# Shaping an antibody Fv against ALBA3

The surface this antibody covers on *Plasmodium falciparum* endonuclease ALBA3 combines a helix bearing hydrophobic side chains and arginines with a strand and several polar loops.

Target: MASTEEVSQERSENSIQVSMTKKPTFYARIGKRMFTGNEEKNPFDEVIITGLGNATKIAIGAASIMEKEDIGQIVKVQTAYFSSDRINRRIPKITIVLKKHPDFVAN

Starting Fv: VH: EVQLVESGAEVKKPGSSVKVSCKASGYRFSLYIIHWVRQAPGQGLEWMGGILSILDEAYYAQKFQGRVTITADESTSTAYMELSSLRSEDTAVYYCARYDVSIDAGLDVWGQGTTVTVSS VL: QSALTQPASVSGSLGQSVTISCTGTSSDVGGYDVKSWYQQHPGKAPNLMIYETNRASGVSNRFSGSKSGNTASLTISGLQAEDEADYYCSSNPNTETVVFGGGTKLTVL

Predicted structure:
């Protein structure tokens, strides 16, 4: 059974929580850099994109861009609802896991 | 703990340049924008620019475009702000502060400030 | 001139409440939506007090933030001497940029 709190601090290094204040392309670029790595950090094999409430559409958009541009492949989509004590409403959350696309080319 | 530590005070002559460093510790440097904010004596806070190191993208306030260069070194978790062609009105305290691109929280951690004095 | 307008000063007596306002210049696009409030004591770096309407970690519940239209308000209840400081509101028109209000000096009488 997977819980909403199973993500460790180490897995958070490859995770992107999106917000409504930025476009999906912004987060897709960050995801691409996570697959690219640099001199100090090895590339990640997976990128995790999450969104809460209205930001779920931004998360979906970012993941979709990464697939269309052959940056990543979506391998898991998980949805959940959270109850907020203050709001007495269920808040949607999406978690999207991508693996590096087999044809990925770092620019 | 989470810290931003800036380089020491500087005294500069008009026309010269200054480069202030901001060393980050205790968090994942690459996913935060490091912003630079200055404050002249008796004045308010003035945003100069910032950098998001994972994208290698620097952003500049229009007022400082062409005079300021902001860079970052991920290997040392350090951001730099260089201001050229200094004038007496550039005398100020220069702060760095971090911003999480994911949470839209404000500038939650600030450096201690670097006093730059421009005088002949 | 800042796109965020704050009063230059406000005052209140010990134990009372004070409210500091911050108004953006554009209401029809919501472009200068105030995101945060900072407190600054003399000689010290600014300190984040409120982001959106949430208190930052470690901030007393005497501090609260609210919004109505393009105006944000910082309310400080039960005024104490250490609340005497400068207060700045801030907006992020986008994630990459920051705008500060002109600052408000709070005097505790």
């Amino acid at each position: 059974m997977a819980s909403t709190e199973e993500v460790s601090q180490e897995r958070s290094e490859n995770s992107i929580q999106v917000s409504m204040t930025k476009k999906p392309t912004f987060y897709a670029r960050i995801g691409k850099r996570m697959f690219t790595g640099n001199e100090e950090k090895n590339p990640f094999d997976e990128v995790i994109i999450t969104g809460l409430g209205n930001a779920t559409k931004i998360a979906i958009g970012a993941a979709s861009i990464m697939e269309k541009e052959d940056i990543g492949q979506i391998v898991k989509v998980q949805t959940a609802y959270f109850s907020s004590d203050r709001i007495n409403r269920r808040i949607p959350k999406i978690t999207i896991v991508l693996k590096k696309h087999p044809d990925f080319v770092a620019n | 703990e989470v810290q931003l530590v800036e380089s020491g005070a500087e005294v500069k002559k008009p026309g010269s340049s200054v480069k202030v460093s901001c060393k980050a510790s205790g968090y994942r440097f690459s996913l935060y924008i490091i912003h630079w904010v200055r404050q002249a004596p008796g004045q308010g806070l003035e945003w100069m620019g910032g950098i998001l190191s994972i994208l290698d993208e620097a952003y500049y306030a229009q007022k400082f475009q062409g005079r300021v260069t902001i860079t970052a070194d991920e290997s040392t978790s350090t951001a730099y702000m260089e201001l050229s062609s200094l004038r007496s009105e550039d005398t100020a305290v220069y702060y760095c502060a971090r911003y999480d691109v994911s949470i839209d929280a404000g500038l939650d951690v600030w450096g201690q400030g670097t006093t730059v004095t421009v005088s002949s | 001139q800042s796109a965020l307008t704050q009063p230059a000063s406000v005052s209140g007596s010990l134990g009372q409440s004070v409210t500091i306002s911050c108004t953006g210049t554009s209401s029809d696009v919501g472009g200068y939506d105030v995101k945060s409030w900072y407190q600054q004591h003399p000689g010290k770096a600014p300190n984040l007090m409120i982001y959106e309407t949430n208190r930052a970690s470690g901030v007393s519940n005497r501090f609260s933030g609210s919004k109505s239209g393009n105006t944000a308000s910082l309310t400080i209840s039960g005024l104490q001497a250490e609340d005497e400081a400068d207060y700045y509101c801030s907006s992020n028109p986008n994630t990459e940029t920051v705008v500060f209000g002109g600052g408000t000096k709070l005097t505790v009488l």

At the start, heavy-chain CDR-H2 lies against target F26, R29, I30 and R33, while CDR-H3 reaches target Q17, S19, T21, F26 and Y27. Numbering runs sequentially along each chain. All the structures and binding effects here are computed, with none measured.

## Light-chain T95S

What's the verdict on light-chain T95S? Neutral: predicted binding is unchanged.

In CDR-L3, threonine rests against target K22. Serine, a methyl group smaller, makes a backbone hydrogen bond to that lysine instead. Other contacts come and go, apparently in balance, and the starting Fv remains our working design.

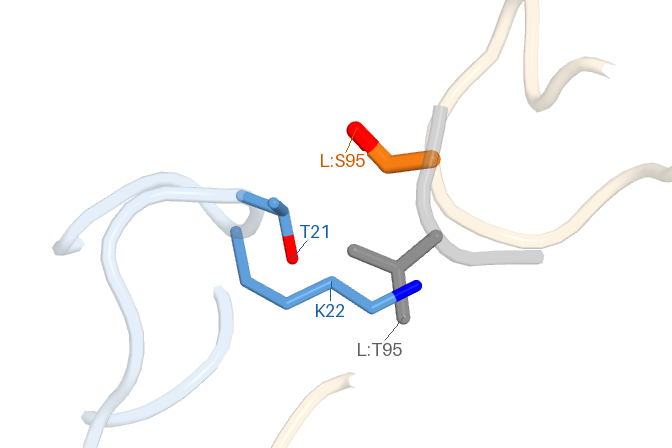
Light-chain T95S by target T21 and K22, with the old side chain gray, the new one orange and target residues blue. These views use one predicted model apiece and draw its polar contacts as dashes; some don't hold up in repeat predictions, and the text doesn't count them.

## Heavy-chain R28N and light-chain K35N/E96D

After heavy-chain R28N and light-chain K35N/E96D, does predicted binding go down? No, it stays level.

In CDR-H1, asparagine keeps arginine's contact with target E13 but loses its hold on target S12. Both shortened light-chain residues give up glancing contacts. None of the three original side chains seems essential, and the mutations are set aside.

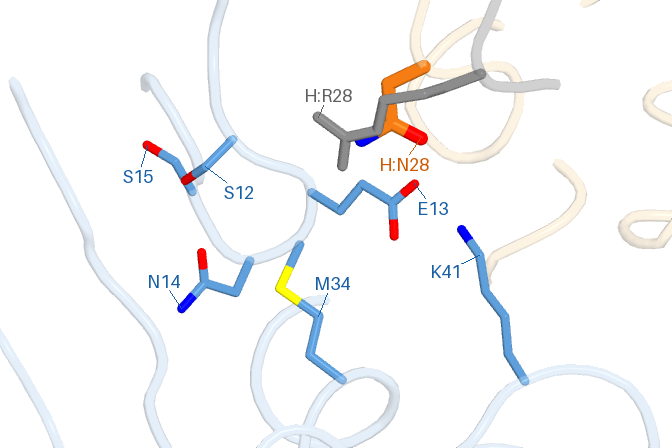
Heavy-chain R28N with target S12, E13 and their neighbours.

## Heavy-chain L31F

If we make heavy-chain L31F, does binding suffer? Yes, it is predicted to.

Either side chain at this CDR-H1 site touches target M34, but the pose shifts. Heavy-chain I54 loses target I30, heavy-chain V101 loses target F26 and Y27, and heavy-chain R28 approaches the like-charged target K41. That rearrangement may be the cost. We keep leucine.

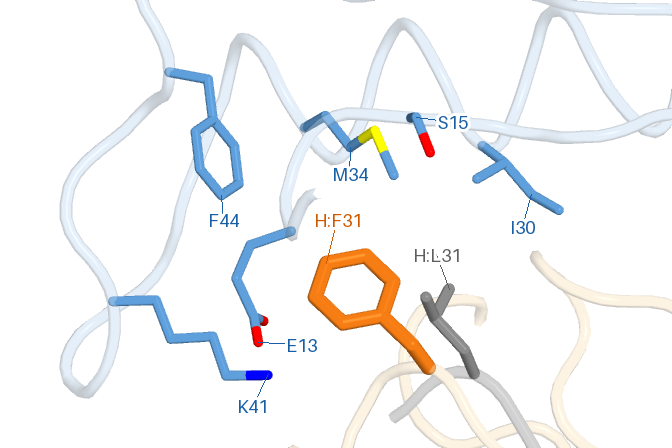
Heavy-chain L31F among target I30, M34, K41 and F44.

## Heavy-chain V101M/S102Y

Is heavy-chain V101M/S102Y a help, a hindrance or neither? A large hindrance to predicted binding.

In CDR-H3, valine sits against target F26 and serine hydrogen-bonds to the backbone of target Q17. The mutant cannot be placed reliably on the target. Crowding is plausible, but we cannot blame either mutation alone, and both are dropped.

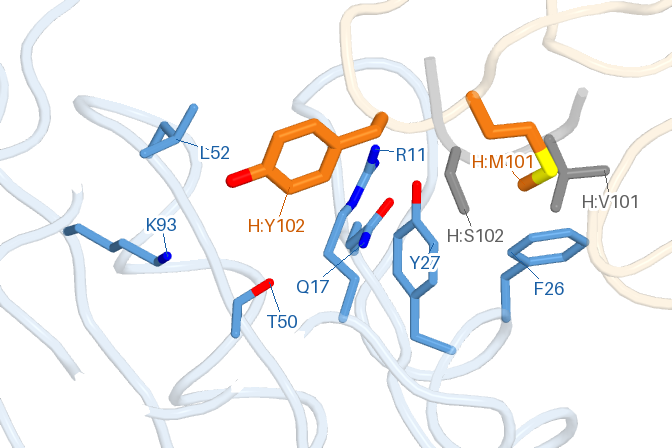
Heavy-chain V101M/S102Y with target Q17, F26 and Y27.

## Heavy-chain L31F/S53A and light-chain T95G

Is the effect of heavy-chain L31F/S53A with light-chain T95G on predicted affinity positive, negative or null? Null.

Phenylalanine now reaches target I30 as well as M34. Heavy-chain position 53 has no stable contact either way, and glycine only grazes target T21 and K22. The earlier penalty for phenylalanine thus seems to depend on its company. The working design stays as it is.

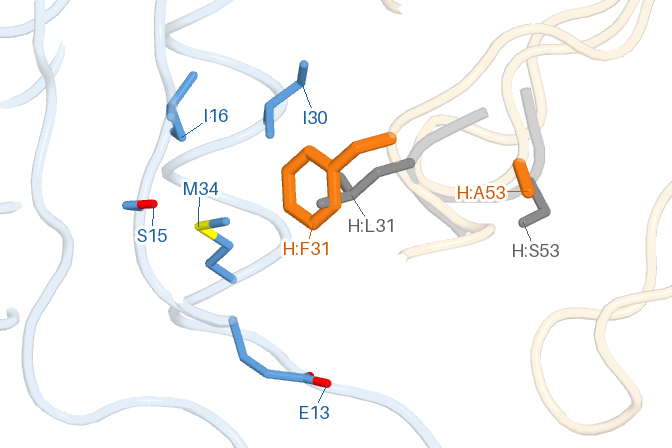
Heavy-chain L31F/S53A with target I30 and M34.

## Heavy-chain I103T/A105T

What's the verdict on heavy-chain I103T/A105T? Favourable: predicted binding improves.

Neither original CDR-H3 residue holds the target steadily. Afterwards, heavy-chain T103 just brushes target R11 and Q17, and heavy-chain T105 still makes no lasting contact. Threonine's hydroxyl may suit these polar surroundings, but the contacts do not explain the gain. Both mutations enter the working design.

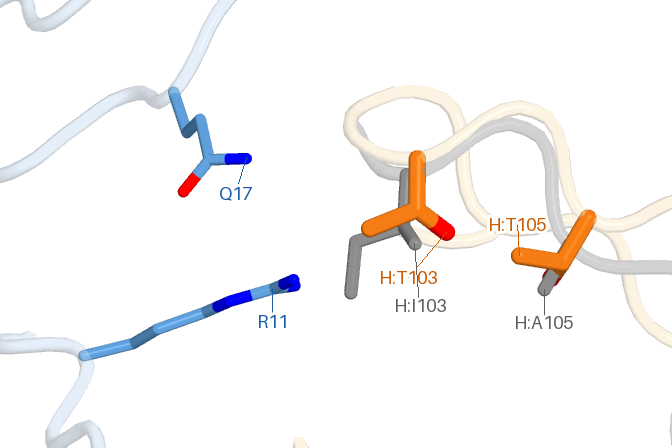
Heavy-chain I103T/A105T with target R11 and Q17.

## Light-chain T95S/E96D

Does light-chain T95S/E96D lower predicted binding? No, it holds steady.

Serine keeps threonine's contact with target K22 and adds a backbone hydrogen bond. Aspartate forms a salt bridge to the same lysine, where glutamate only skimmed target F26. However, heavy-chain D100 loses its salt bridge to target R11, perhaps offsetting the gains. Neither mutation is kept.

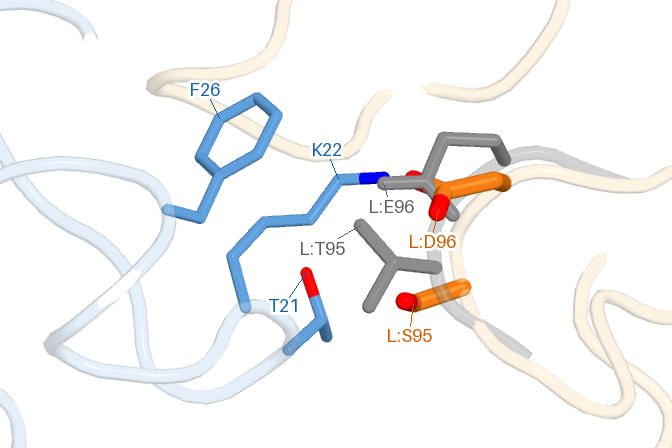
Light-chain T95S/E96D with target T21, K22 and F26.

## Heavy-chain I54Y/L55W

Would binding suffer with heavy-chain I54Y/L55W? Yes, severely, according to the prediction.

Together, the original aliphatic CDR-H2 residues cover target F26, R29, I30 and M34, and both make backbone hydrogen bonds to target R33. With two large aromatics, no dependable pose emerges. The pair may be too bulky to lie against the helix, and we discard it.

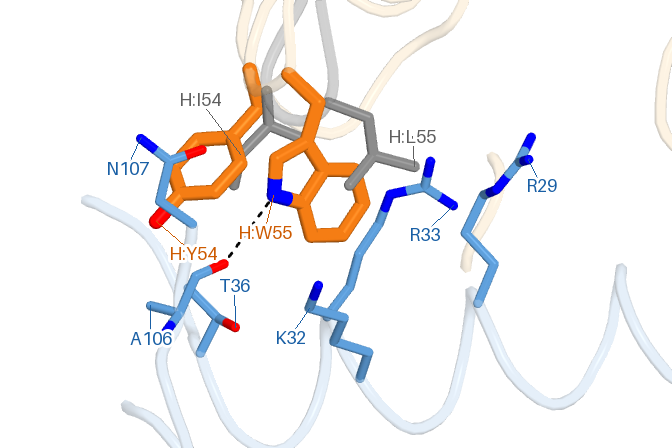
Heavy-chain I54Y/L55W with target R29, K32 and R33.

## Light-chain N94V

Does light-chain N94V help, hinder or do neither? Neither, really, for predicted binding.

In this pose, neither asparagine nor valine at this CDR-L3 site engages the target consistently, so exchanging an amide for a hydrophobic group presumably matters little. Asparagine stays in this round.

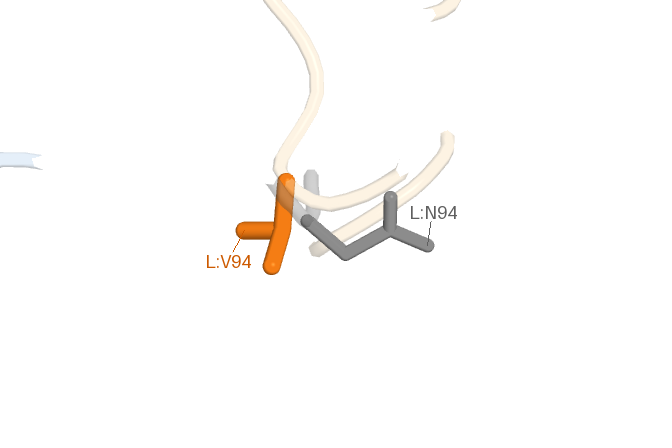
Light-chain N94V, with no target residue near enough to draw.

## Heavy-chain L55D/Y99N

Is the effect of heavy-chain L55D/Y99N on computed affinity positive, negative or null? Strongly negative.

Leucine lies against target F26, R29 and I30, while the CDR-H3 tyrosine hydrogen-bonds to target K22. The mutant has no trustworthy pose. A charge on a hydrophobic patch could be costly, as could asparagine's shorter reach, but this round cannot separate them. Both are dropped.

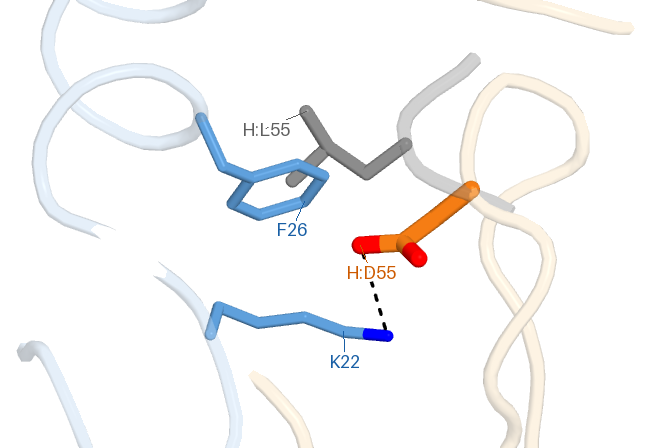
Heavy-chain L55D with target K22 and F26.

## Heavy-chain V101L/D104S and light-chain K35G

What's the verdict on heavy-chain V101L/D104S with light-chain K35G? Very favourable: predicted binding improves greatly.

The pose shifts. Leucine retains valine's contact with target F26, while its backbone exchanges a hydrogen bond to target Y27 for one to the backbone of target Q17. Serine also bonds to that backbone, giving up aspartate's links to target S19, T21 and K22. In CDR-L1, glycine removes a lysine that scarcely reached target T21.

Fastening CDR-H3 to the target's strand may explain the gain, though no single mutation can claim it. All three join the working design.

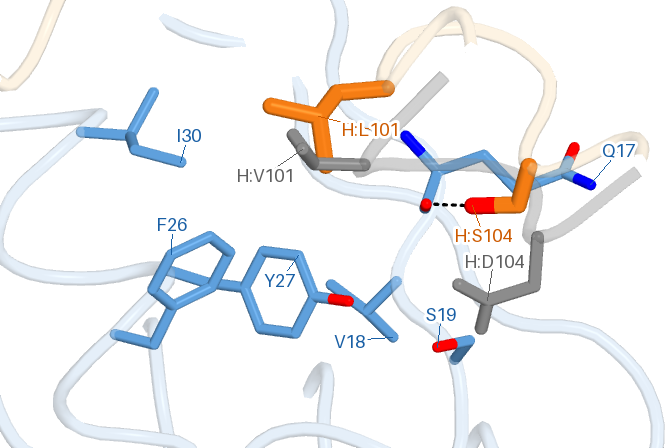
Heavy-chain V101L/D104S with target Q17, S19, F26 and Y27.

## Heavy-chain I54W/L101D

After heavy-chain I54W/L101D, does predicted binding fall? Yes, steeply.

Isoleucine sits against target I30 and R33, and leucine against target F26. Their replacements leave the pose uncertain. Tryptophan may crowd the helix, and aspartate is a poor partner for a phenyl ring, so either could contribute. We keep neither.

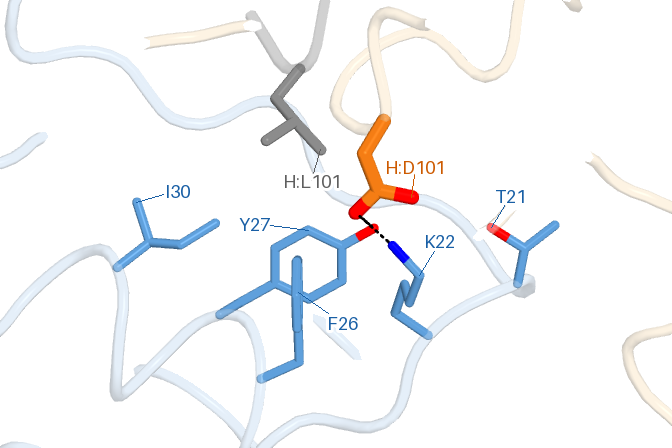
Heavy-chain L101D with target F26, Y27 and I30.

## Heavy-chain L101A

If we make heavy-chain L101A, does binding suffer? Yes, the predicted loss is large.

Alanine only grazes target F26, Y27 and I30, and the backbone bond to target Q17 disappears. The pose shifts, and heavy-chain I54 loses target I30. This lone mutation suggests that leucine's bulk helps seat the loop, so leucine stays.

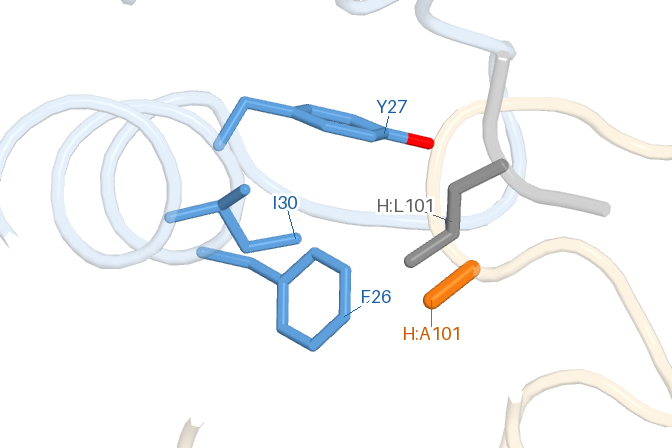
Heavy-chain L101A with target F26, Y27 and I30.

## Light-chain N94V

On the present working design, is light-chain N94V a help, a hindrance or neither? A help to predicted binding.

Asparagine now hydrogen-bonds to target S19, T21 and Y27 and touches target K22. Valine gives up those bonds and nestles against target T21, K22 and F26, while light-chain E96 gains a salt bridge to target K22. The once-neutral mutation probably matters because this site now meets the target. We keep it.

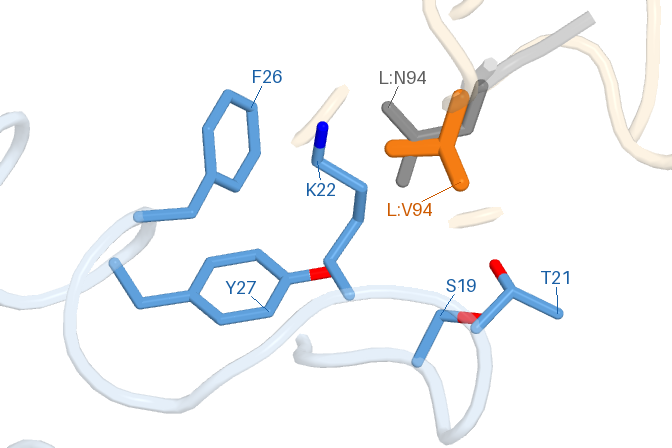
Light-chain N94V with target S19, T21, K22, F26 and Y27.

## What ALBA3 wants from a binder

The best design carries heavy-chain V101L/I103T/D104S/A105T and light-chain K35G/N94V. It is predicted to bind far better than the start, with a confidently modelled interface.

Final Fv: VH: EVQLVESGAEVKKPGSSVKVSCKASGYRFSLYIIHWVRQAPGQGLEWMGGILSILDEAYYAQKFQGRVTITADESTSTAYMELSSLRSEDTAVYYCARYDLSTSTGLDVWGQGTTVTVSS VL: QSALTQPASVSGSLGQSVTISCTGTSSDVGGYDVGSWYQQHPGKAPNLMIYETNRASGVSNRFSGSKSGNTASLTISGLQAEDEADYYCSSNPVTETVVFGGGTKLTVL

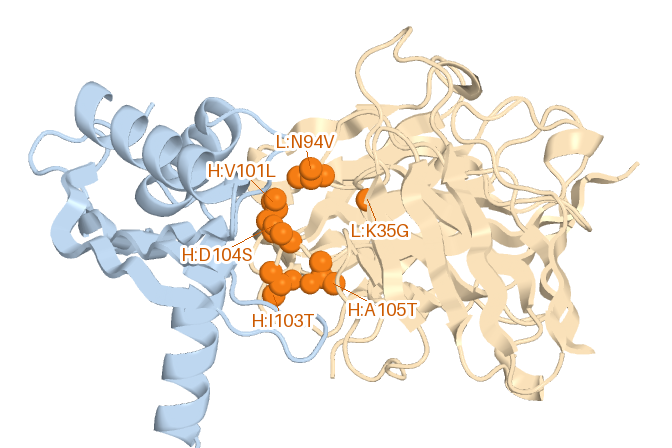
The final complex, with the target pale blue, the binder pale orange and side chains that differ from the start as orange spheres.

The predictions favour medium-sized aliphatic side chains over target F26 and I30: heavy-chain L52, I54, L55 and L101, joined by light-chain V94 once the pose brings it within reach. They also favour hydrogen bonds to target Q17 from the heavy-chain L101 backbone and the small, polar heavy-chain T103 and S104. At the edges, heavy-chain E57 and light-chain E96 pair with target R29 and K22 respectively, though an added salt bridge does not guarantee a gain.

They disfavour shrinking heavy-chain L101 to alanine, and combinations that put large aromatics at heavy-chain 54, 55 or 102, or aspartate at heavy-chain 55 or 101. When the pose changes, a previously neutral mutation deserves another look.